The surface our binder covers is made of helices with a strand running alongside them, and it mixes hydrophobic patches with charged side chains. It belongs to a RelE/ParE family toxin from a type II toxin-antitoxin system in an unclassified Bifidobacterium.

The target: MKAKNRSGSYKVEILPSALRDVEQIVTYIAKSLENRSAALRYADNFYTTFEDLAQLPYSRPLYGAPGTLIHEYRRESVGNYEIFYWIEEAPRQVTVARVIYARRDISKQLK

Our starting point, an 80-residue minibinder: QPPELIFSSDFRLVLIRRFKEGVLFFVFRAEGDEVEVYVRKENGEYRFKTEDGEPVELPEEIAEALIRLAELYRELKEEQ

Backbone model:
Amino acid sequence: MKAKNRSGSYKVEILPSALRDVEQIVTYIAKSLENRSAALRYADNFYTTFEDLAQLPYSRPLYGAPGTLIHEYRRESVGNYEIFYWIEEAPRQVTVARVIYARRDISKQLK
Amino acid sequence: QPPELIFSSDFRLVLIRRFKEGVLFFVFRAEGDEVEVYVRKENGEYRFKTEDGEPVELPEEIAEALIRLAELYRELKEEQ
């Protein structure tokens, strides 16, 4: 594992798919759940977390089995949602791909 | 544009931020530098401009996503 002695921060790219995920989540909370304050808090928390990924991106857990996905995804939680991203060390870049409701599979685990 | 064509030297969305006074801006990387791009609604249409006011053309998929986000934020800020 490469050391986290990389003093500079990583560059964070946010894919259009992640932007759409954020827009849909914030809209759902604001409109369907009728909770504007939570919607604004989630939006701010998502963006702050995207910025924070620039610092210690390797310290977050891997997602999925090795070799089953094109990218080696890592995950970071914001409330009930998880941010999925991967790291490209050569360009020192973090790419945020998706933001997904983290509890989608809870029903499978409560059998 | 194919979704997998994320060019390292093209504009890429790096950061989403909100500023005071309701201006929404984004940061893009171009040729190794970060360029701040602001999205504002002017004369009923959303426009993308640099901090210096120069117009910016974005890939359609990215522009559409940013417009939806900008409209959502304006709605949330304007209504209680």
């Amino acid at each position: 594992m490469k050391a986290k002695n990389r003093s500079g921060s990583y560059k964070v790219e946010i894919l259009p798919s992640a932007l759409r995920d954020v827009e849909q989540i914030v809209t759902y909370i604001a409109k369907s759940l009728e909770n504007r304050s939570a919607a604004l808090r989630y939006a701010d928390n998502f963006y702050t977390t995207f910025e924070d990924l620039a610092q210690l991106p390797y310290s977050r857990p891997l997602y999925g089995a090795p070799g089953t996905l094109i990218h080696e995804y890592r995950r970071e939680s914001v409330g009930n949602y998880e941010i999925f991203y991967w790291i490209e060390e050569a360009p020192r870049q973090v790419t945020v791909a998706r933001v997904i409701y983290a509890r989608r599979d809870i029903s499978k685990q409560l059998k | 544009q194919p979704p997998e064509l994320i060019f390292s030297s093209d504009f890429r969305l790096v950061l989403i931020r909100r500023f005071k006074e309701g201006v929404l801006f984004f940061v893009f990387r171009a040729e190794g530098d970060e360029v701040e791009v602001y999205v504002r609604k002017e004369n009923g249409e959303y426009r993308f401009k640099t901090e210096d006011g120069e117009p910016v053309e974005l890939p359609e998929e990215i522009a559409e996503a940013l417009i939806r986000l900008a409209e959502l934020y304006r709605e949330l800020k304007e209504e209680q």

Nothing here has been made or tested; every structure and binding effect is computed. Each step makes swaps in the best binder so far, which we call the parent.

## Step 1: R12K + I16L + E79Q

R12K + I16L + E79Q is predicted to be binding-neutral. On the binder's first strand, K12 keeps the salt bridge to target E13. L16 gives up target I14 and Y47, and binder R17 loses its bridge to E51. Meanwhile, binder F26 picks up Y47 and Q79 settles against target R36, so gains may offset losses. We keep the parent.

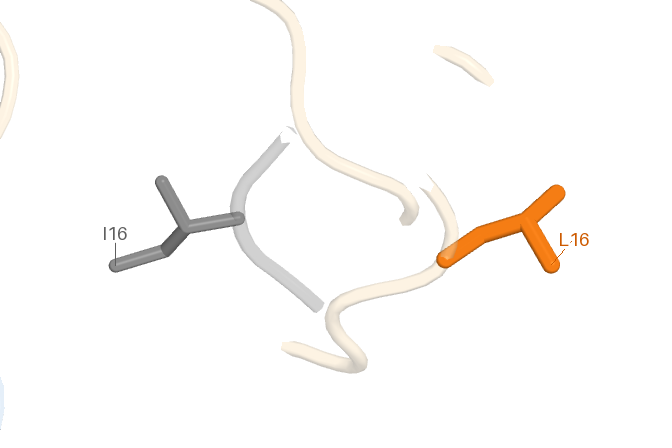
I16L, with the old binder laid onto the new pose: old side chain gray, new orange, and no target residue (blue in other close-ups) near enough to draw. Dashes in these pictures mark polar contacts in a single prediction; some don't hold up in repeat predictions, and the text doesn't count them.

## Step 2: R12N + R29Q

Incorporating R12N + R29Q is expected to reduce affinity. In the parent, R12 pairs with target E13, while R29, on the second strand, lies against target K11 and hydrogen-bonds to Q93. With both shortened and uncharged, the binder has no reliable pose. Either swap could be responsible, and we keep neither.

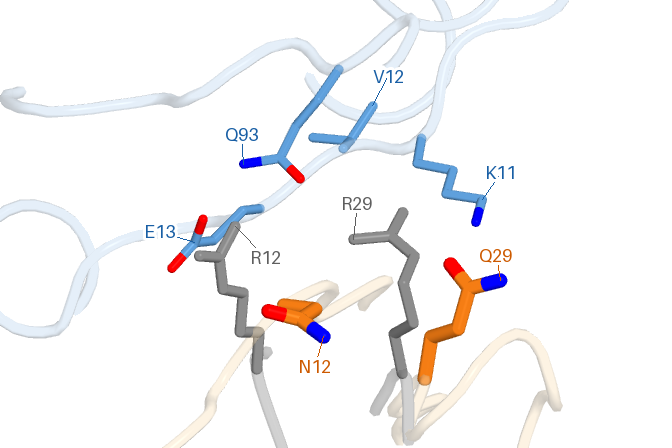
R12N and R29Q beside target K11, V12, E13 and Q93.

## Step 3: E31H + D33R

Once E31H + D33R is made, the modelled binder grips more tightly than the parent. Neither position, one in a loop and one on the third strand, steadily touches the target before or after, so contacts don't explain this. Shedding negative charge might help indirectly. This is our new parent.

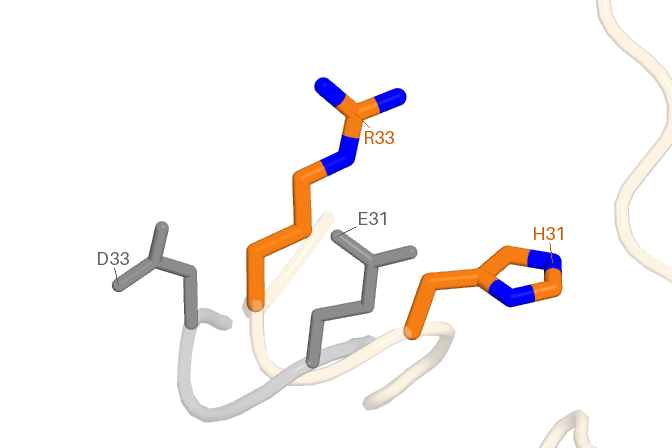
E31H and D33R, with no target residue in range.

## Step 4: R29D

With R29D in place, the binder is predicted to badly underperform the parent, and its docking becomes uncertain. You might expect an acid to suit target K11. But aspartate is short, and probably cannot reproduce arginine's packing along that lysine or its reach to Q93. R29 stays.

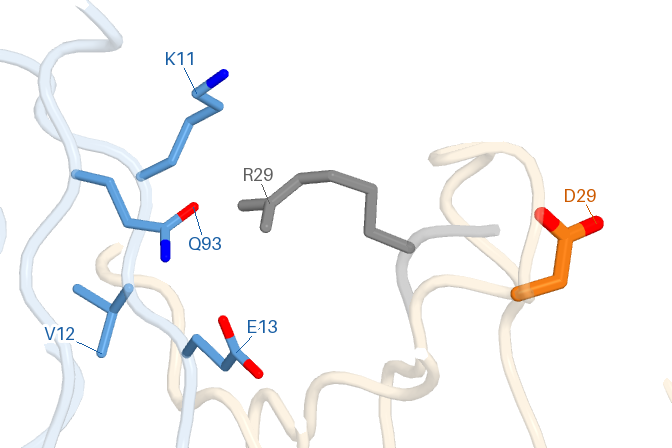
R29D laid onto the parent's pose, near target K11, V12, E13 and Q93.

## Step 5: I16M

I16M is a predicted loss for binding. Methionine retains this strand position's contacts with target I14 and Y47 and adds L19, but binder L69 comes off L19. Perhaps the longer chain simply displaces a useful neighbor. We keep isoleucine.

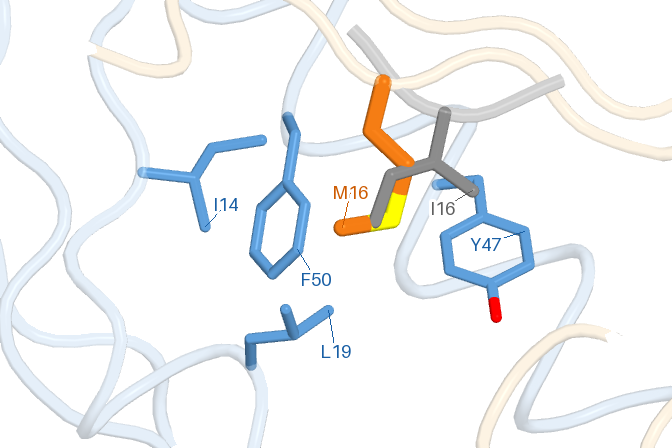
I16M among target I14, L19, Y47 and F50.

## Step 6: L15E

Incorporating L15E should sharply reduce affinity, according to the prediction. Binder L15, on the first strand, rests against target E51. Glutamate would put like charges together there, a plausible reason why no dependable pose emerges. The parent stands.

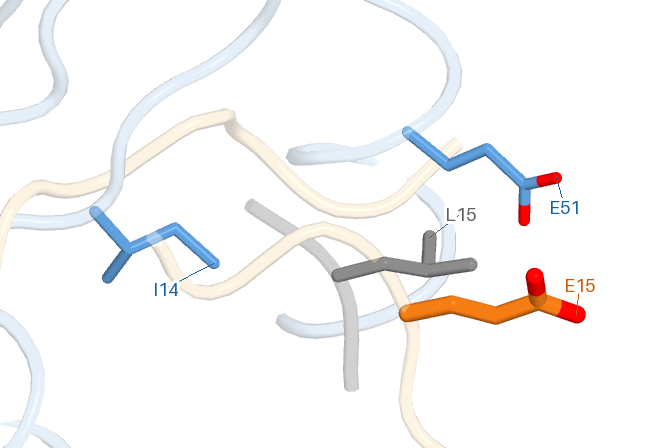
L15E laid onto the parent's pose, near target I14 and E51.

## Step 7: L76Q

Once L76Q is made, the computed grip is much tighter than the parent's. Near the end of the binder's helix, glutamine keeps target R36 and L40 but lets go of A30. Contacts shift along the helix: binder I62 gains L19, A65 gains E23, L69 trades L19 for V26, and E79 leaves R36. The benefit may come from this reseating more than from glutamine itself. We carry it forward.

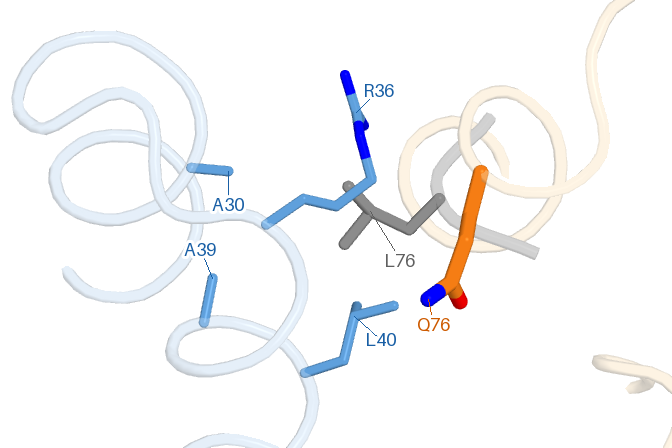
L76Q beside target A30, R36, A39 and L40.

## Step 8: Y73E + E75R

With Y73E + E75R in place, the binder appears in the model to fall far behind the parent, with no trustworthy pose. On the helix, Y73 had packed against target L40 and hydrogen-bonded to D44, while E75 had bridged to target K31 and R36. Each swap could introduce repulsion, acid against acid or base against base. We discard both.

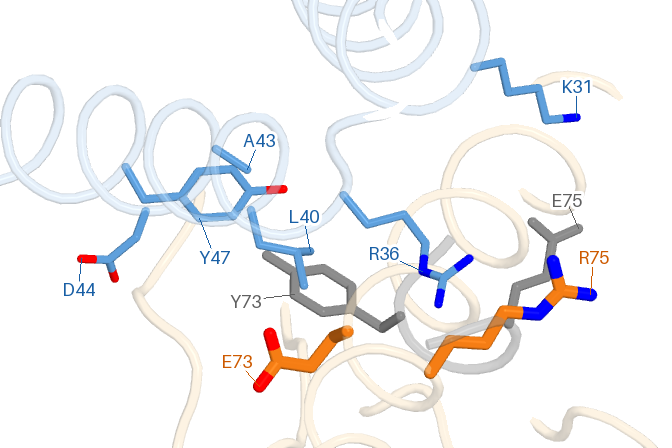
Y73E and E75R facing target K31, R36, L40, D44 and Y47.

## Step 9: Y73L

Y73L is a large predicted loss for binding. Leucine brings no charge, yet the binder again cannot be placed with confidence. Hydrophobicity alone seems insufficient: the site probably needs tyrosine's broad ring against target L40, its hydroxyl toward D44, or both. Y73 stays.

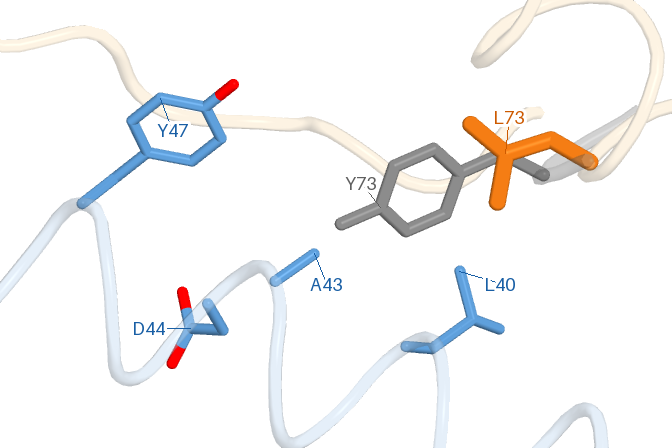
Y73L near target L40, A43, D44 and Y47.

## Step 10: I16L + L66Y

Incorporating I16L + L66Y is expected to reduce affinity greatly. L16 loses target I14 and Y47, while Y66, on the helix, leaves L19 and only grazes Y47. The binder shifts, breaking the backbone hydrogen bond between its L13 and target I14. Step 1 tolerated I16L in different company, so crowding by tyrosine is a suspect, though untested alone. We keep the parent.

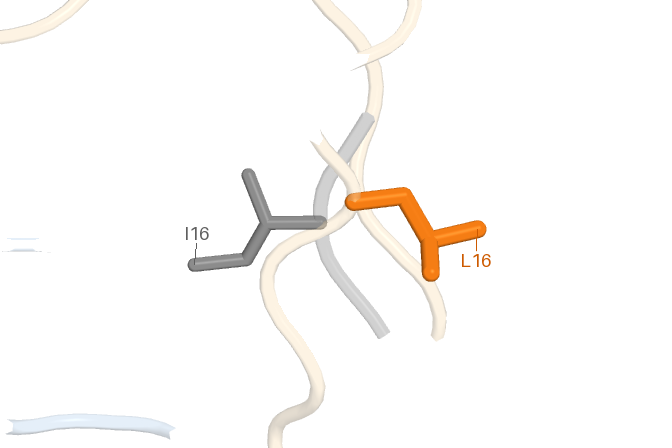
I16L, with the old binder laid onto the new pose and no target residue in range.

## Step 11: R18Q + R29T

Once R18Q + R29T is made, the predicted grip is far looser than the parent's. On the first strand, position 18 loses its salt bridge to target D44, and binder V14 slips off V12. T29 no longer reaches K11. We can't divide the blame, though shortening R29 again accompanies a setback. Both arginines stay.

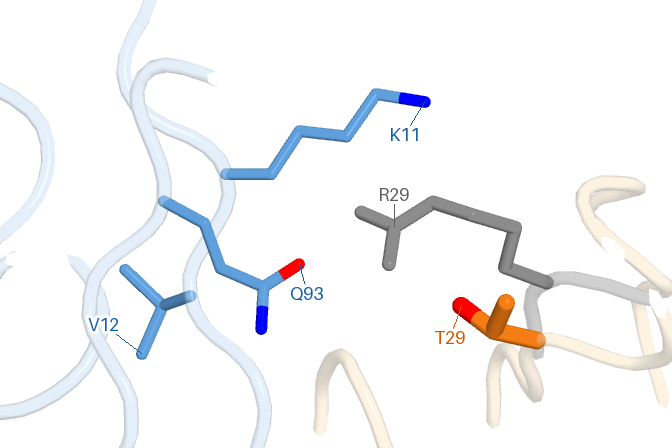
R29T near target K11, V12 and Q93.

## Step 12: L13M

With L13M in place, the binder is computed to underperform the parent by a wide margin. Methionine preserves the backbone bond to target I14 and the packing against I14 and L19. Binder V14 does lose V12, but that hardly explains so large a drop. Leucine's branched shape may fit better, and we retain it.

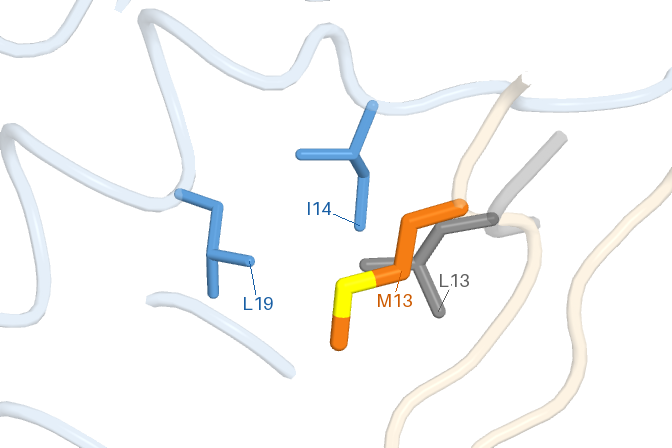
L13M against target I14 and L19.

## Step 13: R12Y + R18K + E75D

R12Y + R18K + E75D is a heavy predicted loss for binding, leaving the pose unresolved. All three positions had formed salt bridges. Y12 removes the charge facing target E13, while K18 and D75 keep their charges but have less reach toward D44 and toward K31 and R36, respectively. Any could matter, and none is kept.

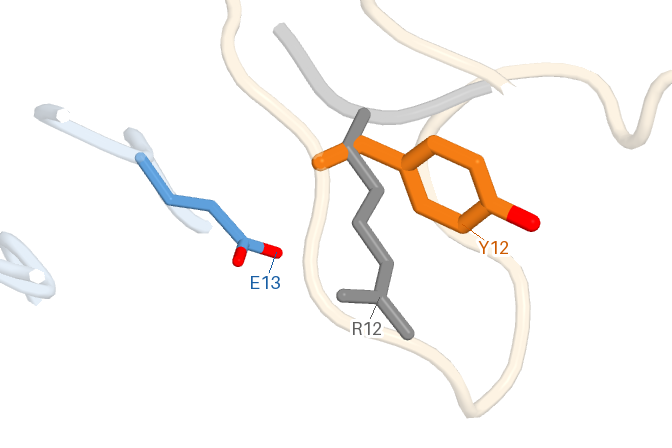
R12Y beside target E13.

## Step 14: L15A + I62Y

Incorporating L15A + I62Y is predicted to boost affinity. A15 still touches target E51, suggesting that step 6's trouble was charge more than the loss of leucine. On the helix, Y62 covers target P16 and L19 as isoleucine did, and binder E61 loses its bridge to R20. A ring may lie well against proline, but the contacts single out neither swap. Both enter the parent.

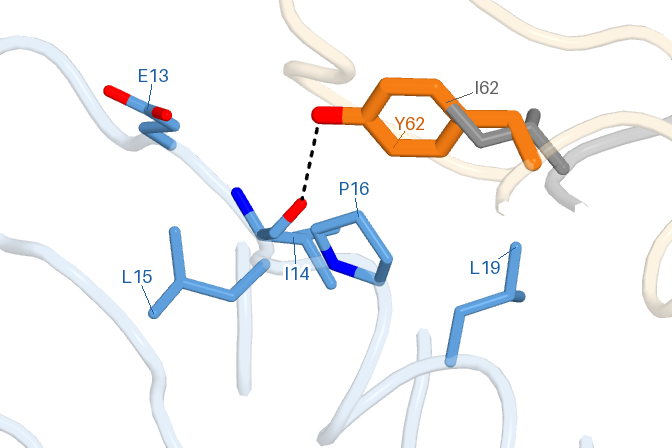
I62Y near target E13, I14, L15, P16 and L19.

## Step 15: R68K

Once R68K is made, the modelled binder grips about as tightly as the parent. Either side chain lies against target E23 from the helix, so a long, positive residue seems sufficient. We stay with arginine.

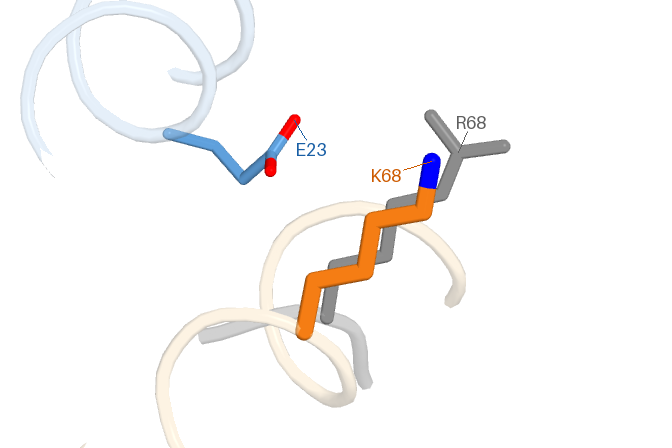
R68K beside target E23.

## Step 16: R12K + V27R + Q76L

With R12K + V27R + Q76L in place, the binder is predicted to outbind the parent. K12 holds target E13 and adds Q93. Position 27, on the second strand, makes no steady target contact either way. L76 regains A30 and hydrogen-bonds to R36 through a backbone atom. Binder R18 gains L40, Y62 gains target L15, and L69 moves from V26 back to L19.

We keep all three, undoing step 7. The preference at 76 may depend on context, or the other swaps may outweigh a cost of leucine.

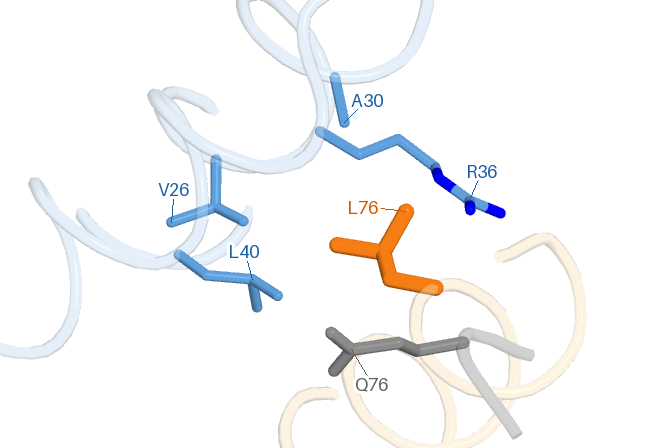
Q76L among target V26, A30, R36 and L40.

## What this target wants

Step 16 gives the best design overall, predicted to bind far better than the start. It carries R12K + L15A + V27R + E31H + D33R + I62Y.

Its sequence: QPPELIFSSDFKLVAIRRFKEGVLFFRFRAHGREVEVYVRKENGEYRFKTEDGEPVELPEEYAEALIRLAELYRELKEEQ

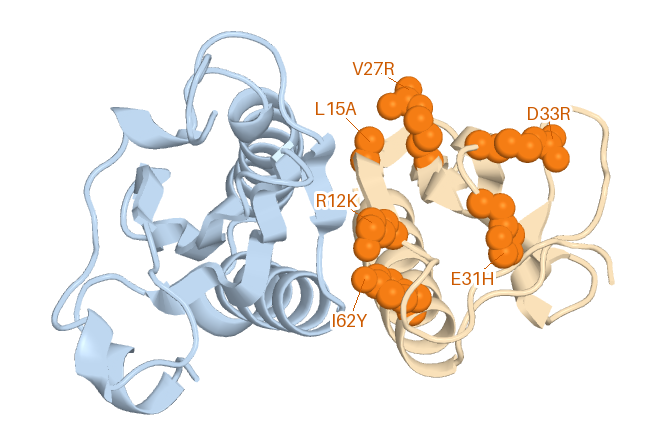
The final complex, target pale blue and binder pale orange, with side chains changed from the start as orange spheres.

The predictions favor a binder strand that hydrogen-bonds to the backbone of target I14, with leucine at 13 and isoleucine at 16. Around these go positive side chains: lysine or arginine at 12 for target E13, and arginines at 17 and 18 for E51 and D44. Position 15 can be small and neutral, while 29 does best with arginine's long reach.

On the binder's helix, they favor hydrophobic cover for target P16, L19 and V26 from Y62, L66, L69 and L72, and a positive residue at 68 for E23. Keep tyrosine at 73, against L40 and Y47, and glutamate at 75, facing K31. Both leucine and glutamine can serve at 76.

Avoid an acid at 15, methionine at 13 or 16, a short side chain at 29, and leucine at 73. Be wary, too, of extra bulk at 66 and of disturbing several salt bridges at once, though those warnings rest on combined swaps.